Researcher: The target is Thermotoga TsaE, a tRNA threonylcarbamoyladenosine biosynthesis protein.

Its sequence is: MTVAKFRGLDETNLKELGKTLVKYLRGRETLVLVGELGSGKTTFVKGMVGGMGLNEDVVRSPTFTLMNVYVGRITIYHLDLYRLEKPDFLLFDVESLIEEDEGVIVVEWGDLYENFWPESSIRVKIEIESENERTVTLEIPEEVNYLVEAVREFEEKVQGS

The starting design, an 89-residue minibinder, is: MTRIQRILKAFAEGALELKREYYAAGDDKELKRKVLAEMLEYYDENIAILERLIAEAKTPEEKREKPEFAAVKKYRKFVKNRLEALANQ

Predicted structure:
């Protein structure tokens, strides 16, 4: 488990982190996005989608009836568990996507059901420090340690701390 | 939202109801199999409707298949695979 923490991130930095991370994804990962409402989870996803050369403005919070799907170099399935009752019936398709190694799953509020996600899942925790300042913690399991290169690249962009 | 997007949303909502029935069946494998079979027919009917609507669309934008619709075809394959797995138990 590699843990990286970035303090003092604004909206542009948060998008840049998502943009940097997506460059290293292989198309079969699960990202669990953790943070309060308005912390910047969707902004991070906009960075990922923009990093694939797609229009960020297509990114919106998913409805409970559909996963949002973004198709670029990899396919991203974007879902949000905030307002769903358990069991989440959307997870029917998610189980199949995970089993088939078919795309990157990006789940907002996925920490509401930690046992569902693979142990190889990356956790992205976004904490509000002030109106324009976030702290992001990345937890990168050994199974996906190639993503540490994304951490190094982003550190160079923001000059560490 | 386009007419095709509205129909895709309504289709997804109906499919969700069948997924609820699937989980409500609990450990009843025969009922799960019946729900999966119903779900597969529902997917086939709605995919055919959507493909006809796309083929009849008058603008290039409406004729372009949306990523969410392409994903629905993948979800249909997952339903078929689950149904076959239960049939072989």
């Amino acid at each position: 488990m590699t843990v990286a923490k970035f303090r003092g991130l604004d909206e542009t930095n948060l998008k840049e982190l998502g943009k940097t991370l997506v460059k290293y994804l292989r198309g079969r990962e699960t990202l669990v996005l953790v943070g309060e409402l308005g912390s910047g989870k969707t902004t991070f996803v906009k960075g990922m989608v923009g990093g694939m050369g797609l229009n960020e403005d297509v990114v919106r919070s998913p409805t409970f009836t559909l996963m949002n799907v973004y198709v670029g170099r990899i396919t991203i399935y974007h879902l949000d568990l905030y307002r769903l009752e358990k069991p989440d019936f959307l997870l029917f398709d998610v189980e199949s996507l995970i089993e088939e190694d078919e795309g990157v799953i990006v789940v907002e509020w996925g920490d509401l059901y930690e046992n569902f996600w693979p142990e190889s899942s990356i956790r992205v925790k976004i904490e509000i420090e002030s109106e324009n300042e976030r702290t992001v913690t990345l937890e990168i399991p050994e199974e996906v340690n190639y993503l540490v290169e994304a951490v190094r690249e982003f550190e160079e962009k923001v000059q560490g701390s | 939202m386009t007419r095709i997007q509205r129909i895709l949303k309504a289709f997804a909502e109906g499919a969700l109801e069948l997924k609820r029935e699937y989980y409500a069946a609990g450990d009843d494998k025969e009922l799960k199999r019946k729900v999966l079979a119903e779900m597969l027919e529902y997917y086939d009917e709605n995919i055919a409707i959507l493909e006809r609507l796309i083929a009849e669309a008058k603008t290039p934008e409406e004729k372009r298949e949306k990523p969410e619709f392409a994903a629905v075809k993948k979800y249909r394959k997952f339903v078929k695979n689950r149904l076959e797995a239960l049939a072989n138990q």

What is the site like?

Modeller: It combines a loop and strand around target T65 and M67 with a helical stretch where hydrophobic F89, F92 and L97 sit among acidic residues. All structures and binding effects here are computed, so experiments might show otherwise.

Researcher: Would the R20E/F78K mutant bind more weakly than the starting design, or more strongly?

Modeller: Far more weakly, by prediction. In binder helix 1, R20 lay against target F89, while F78 in helix 3 covered target S96, L97 and E100. The mutant cannot be placed reliably. Lysine may replace the ring's packing poorly, but either mutation could be responsible.

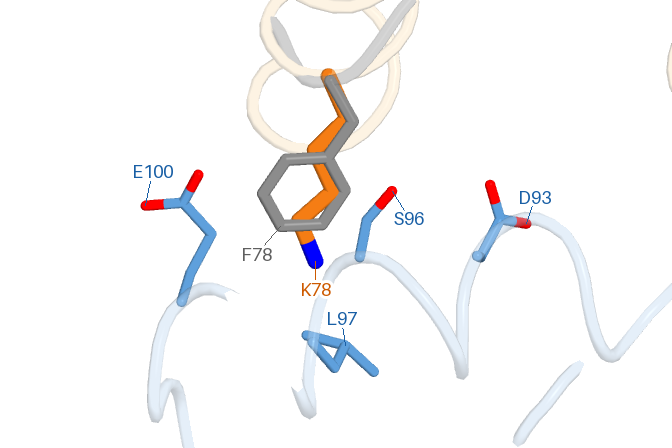
F78K overlaid on the starting pose near target S96, L97 and E100, with the old side chain gray, the new orange and target residues blue. Dashes in these pictures mark polar contacts in a single prediction; the text follows the consensus of the predictions, so the two can differ.

Researcher: What consequence does E13M/Y23W/Y75F have for binding?

Modeller: Predicted binding becomes weaker. Binder E13 touched target T65, binder Y23 met target F89 and F92, and binder Y75 met target M67, Y77 and D93. The mutations remove a charge, enlarge a ring and delete a hydroxyl, but without a dependable pose their effects remain unclear.

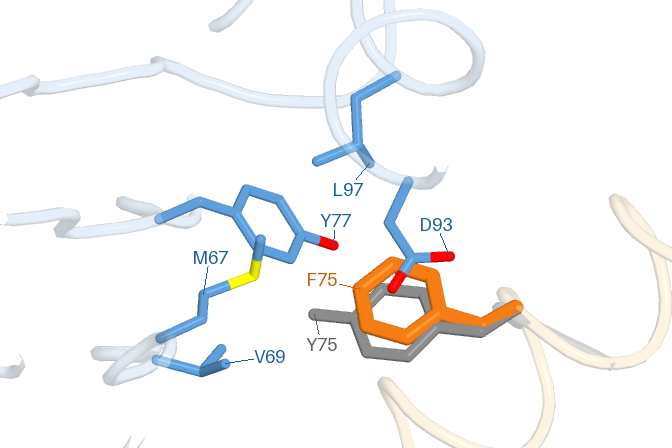
Y75F beside target M67, Y77 and D93.

Researcher: Is complex formation favoured or disfavoured by L16M/R82K?

Modeller: Neither; it is predicted to be about the same, so the start remains the current lead. In helix 1, M16 keeps target F89 but loses T65. In helix 3, K82 still rests on target F92, without arginine's hydrogen bonds to the F92 backbone and S96 or its salt bridge to E95. Binder R20 and Y23 also leave target F89. The contacts do not explain why these losses cost so little.

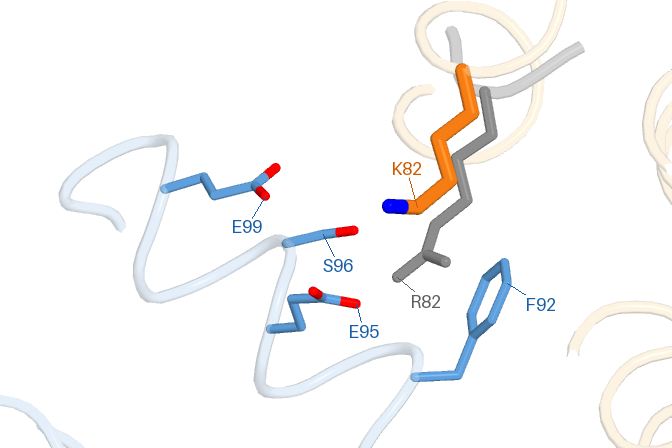
R82K beside target F92, E95 and S96.

Researcher: Identify the impact of E13R/R20P/L36M on binding strength.

Modeller: Computed strength decreases sharply. Binder E13, R20 and L36 touched target T65, F89 and F92 respectively, and now no convincing complex emerges. Proline lacks the backbone NH that a helix needs, so it may distort helix 1, though its effect is not isolated.

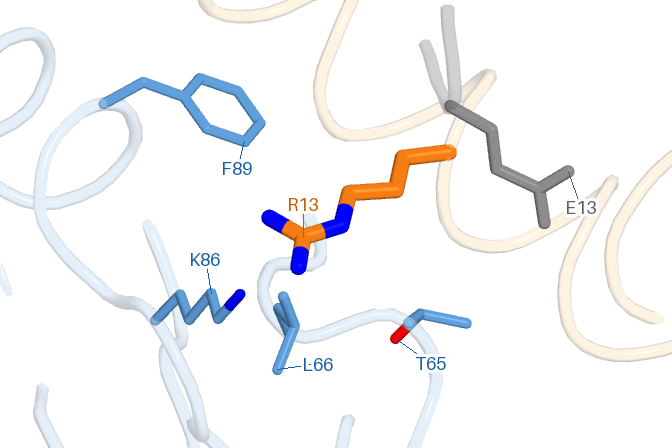
E13R beside target T65, L66, K86 and F89.

Researcher: Predict the effect of R20Y/Y23I/R82V on complex formation.

Modeller: It is predicted to be heavily disfavoured, with no trustworthy pose. The original residues together covered target F89 and F92. Isoleucine and valine have less reach, and valine cannot reproduce binder R82's side-chain hydrogen bonds, which may contribute.

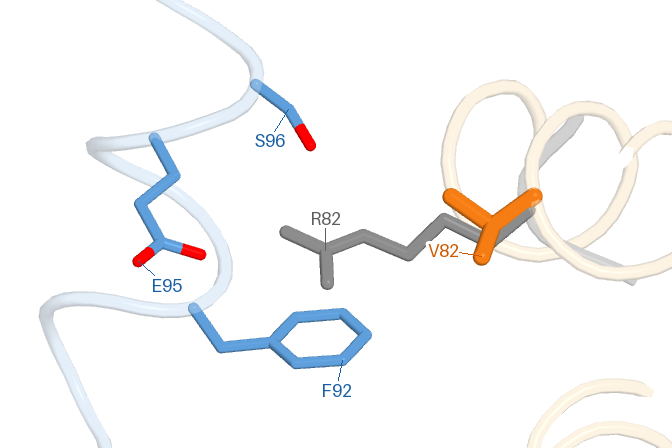
R82V overlaid on the starting pose near target F92, E95 and S96.

Researcher: Does L16Y/Y75H bind less or more avidly than the current lead?

Modeller: Far more avidly in the predictions, and it becomes the current lead. Binder position 16 moves from target T65 and F89 to K86. Binder H75 keeps packing against target M67 and D93, loses Y77, and hydrogen-bonds to D93 and the T65 backbone.

The whole binder shifts: its Q5, L8 and K9 reach target F64, its R20 and Y23 leave target F89, and its P67 stops packing against target V69. The gain may come from this new seating, and neither mutation can take sole credit.

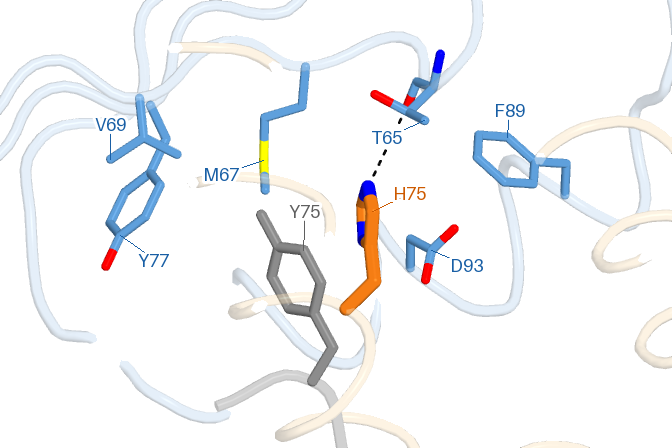
Y75H beside target T65, M67 and D93.

Researcher: Would R20E/P67A/H75Y bind more weakly than that lead, or more strongly?

Modeller: More strongly, as modelled, making this the current lead, with Y16 retained. Binder R20 only grazed target D88, whereas E20 forms a salt bridge with target K86. In helix 3, A67 loses target V58 but keeps N68, Y70 and a backbone hydrogen bond to V69. The restored binder Y75 trades the hydrogen bond to target D93 for packing against F89, while still bonding to the T65 backbone.

Binder M1, Y23 and K77 also gain contacts with target F64, the L91 backbone and E100 respectively. Since E20 is accommodated here, F78K looks the likelier cause of the earlier R20E/F78K loss, although the pose has changed since.

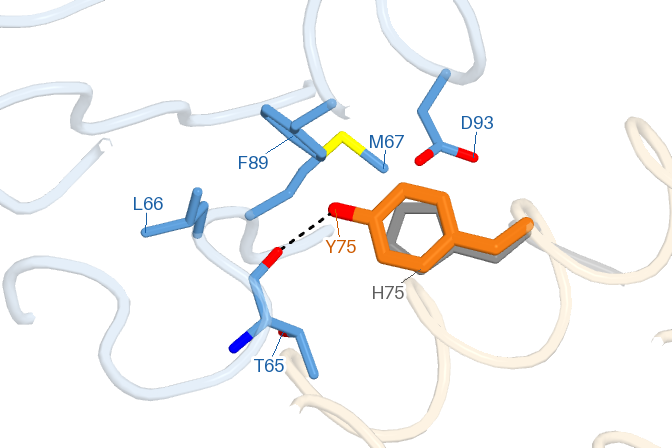
H75Y beside target T65, M67, F89 and D93.

Researcher: What does L8N/E68L/F78Y do to binding?

Modeller: Binding is expected to become much weaker, and the pose is unresolved. Binder L8 was peripheral, but E68 in helix 3 hydrogen-bonded to the target's T63, F64 and T65 loop, which leucine's side chain cannot do. Binder Y78 also adds a hydroxyl to a ring that lay against target L97. Either could matter.

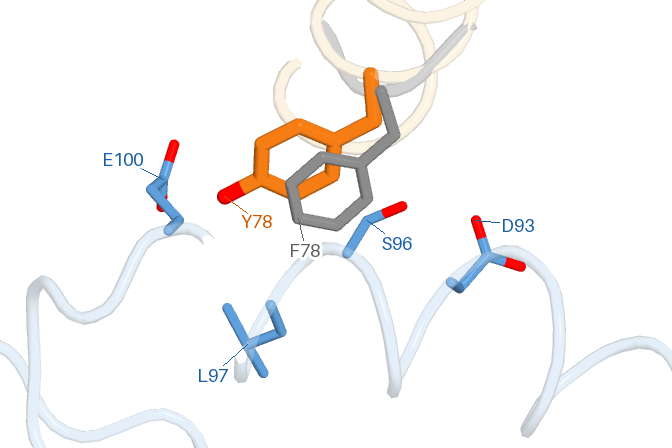
F78Y overlaid on the lead's pose near target D93, S96 and L97.

Researcher: Does E68Q/A71K/K74R favour or disfavour the complex?

Modeller: It strongly disfavours it in the predictions, leaving no credible placement. Binder Q68 removes the charge facing the target loop. Binder A71 sat against target M67, where lysine may be too bulky, and arginine may not reproduce binder K74's hydrogen bond to target Y77 and salt bridge to E100.

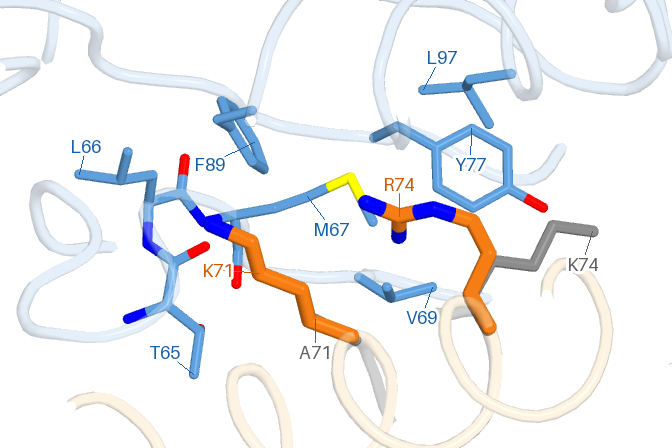
K74R and A71K overlaid on the lead's pose near target M67, V69 and Y77.

Researcher: What is the impact of A67Q/E68M/R82N on binding strength?

Modeller: Predicted strength falls steeply, and the new contacts are uncertain. Glutamine needs more room than binder A67 did against target N68 and Y70. Methionine lacks binder E68's loop-binding carboxylate, and asparagine is probably too short for binder R82's bonds to target L91, F92 and S96.

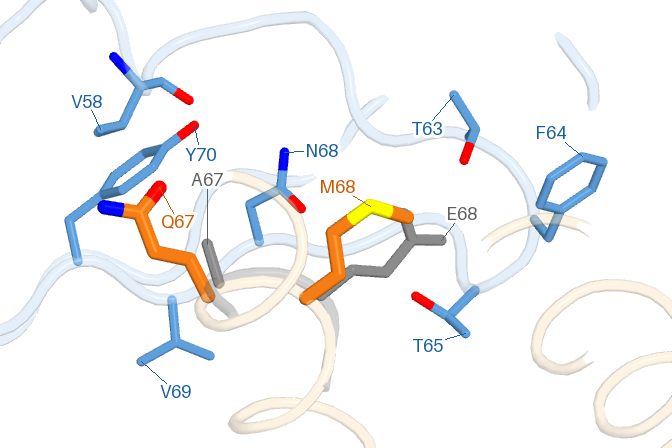
E68M and A67Q overlaid on the lead's pose near target T63, T65, N68 and Y70.

Researcher: Predict how F11A/F78N affects complex formation.

Modeller: It is predicted to be disfavoured. In helix 1, F11 only brushed target T65, and A11 makes no lasting contact. Binder N78 keeps target S96 but loses D93 and L97. Binder K74 picks up target L97 while losing its bond to Y77, and binder K77 loses its salt bridge. This suggests the F78 ring supports its neighbours, though F11A may also contribute.

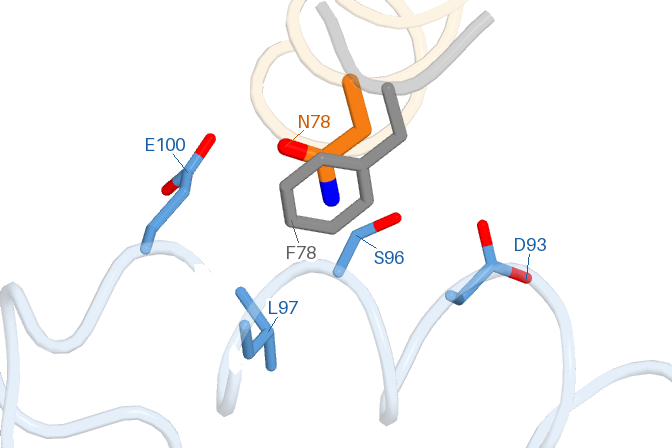
F78N beside target D93, S96, L97 and E100.

Researcher: Would A67V/E68K/F78H bind less or more avidly?

Modeller: Much less avidly, by prediction, with no settled pose. Binder K68 reverses the charge that faced the target's T63 to T65 loop, valine adds branching near target N68, and histidine brings polarity near target L97. Each is a plausible cost.

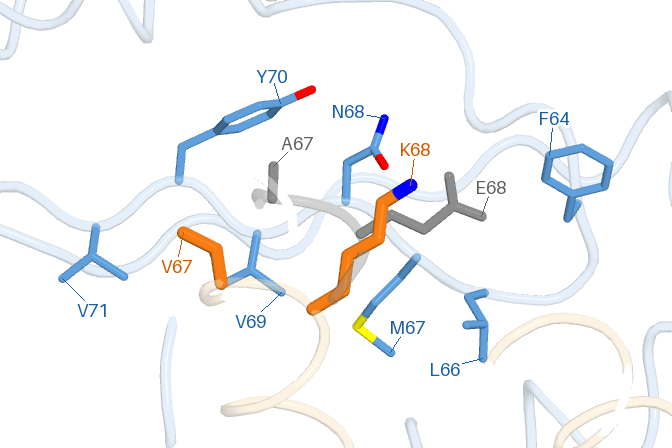
E68K and A67V beside target F64, N68, V69 and Y70.

Researcher: Would binding be weaker or stronger with E61K/F78Y/R82D?

Modeller: Far weaker, as computed, and the binder's position is uncertain. Binder E61 lay just within reach of target R60, which lysine could repel. Binder F78 again gains a hydroxyl, and aspartate replaces binder R82's long hydrogen-bond donor with a short acid facing an already acidic helix.

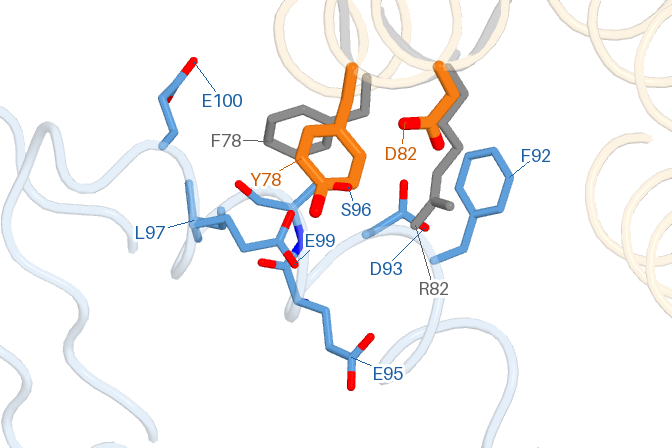
F78Y and R82D overlaid on the lead's pose near target F92, E95, S96 and L97.

Researcher: What consequence does M39V/F78H have?

Modeller: Modelled binding becomes much weaker, and the binder docks differently. In helix 2, M39 touched target F92, whereas V39 meets target F89. Binder H78 retains target S96 but loses D93 and L97. Both original hydrophobic side chains may help hold the lead's orientation.

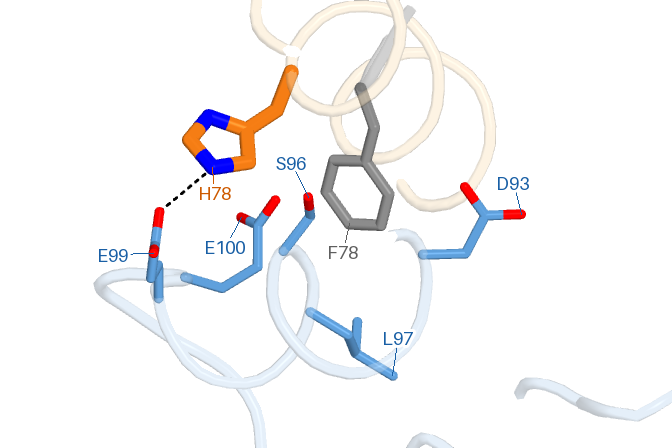
F78H beside target D93, S96 and L97.

Researcher: Is complex formation favoured or disfavoured by K19R/Y23H/A71G?

Modeller: Greatly disfavoured, the predictions say, with no reliable arrangement. Binder K19 and Y23 both lay against target F92, the lysine pairing with target D93 and the tyrosine bonding to the L91 and F92 backbone. Arginine changes the geometry, histidine shortens the reach, and glycine removes the methyl facing target M67 and may loosen helix 3.

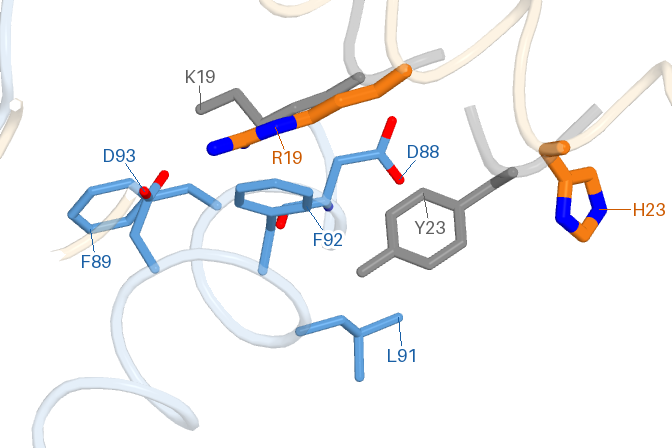
K19R and Y23H overlaid on the lead's pose near target L91, F92 and D93.

Researcher: Which design is best overall?

Modeller: The one carrying L16Y/R20E/P67A, with Y75 restored. It is predicted to bind far better than the start, with a confidently modelled interface.

Its sequence is: MTRIQRILKAFAEGAYELKEEYYAAGDDKELKRKVLAEMLEYYDENIAILERLIAEAKTPEEKREKAEFAAVKKYRKFVKNRLEALANQ

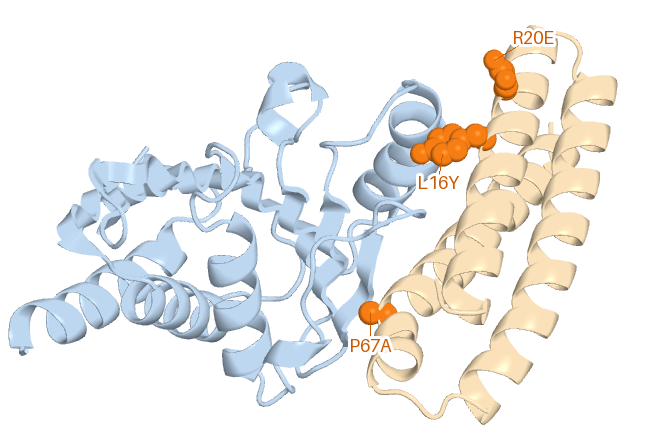
The final complex, with the target pale blue, the binder pale orange and side chains that differ from the start as orange spheres.

Researcher: What does this target want from a binder?

Modeller: The predictions favour enclosing target F92 with aromatic and aliphatic groups, here binder K19, Y22, Y23, L36, M39, V79 and R82, and covering target L97 with a nonpolar ring at binder 78. Helix 1 lies against target F64, while binder E68 and Y75 hydrogen-bond to that loop and small alanines at 67 and 71 fit against the adjoining strand. Charges are complementary: binder K19 meets target D93, binder E20 meets target K86, and binder K74 and K77 meet target E100.

They disfavour mutants with a more polar residue at binder 78, a short one at 82, no acid at 68, bulk at 67 or 71, or proline within helix 1. All those mutations came in combinations, so each individual preference remains an inference.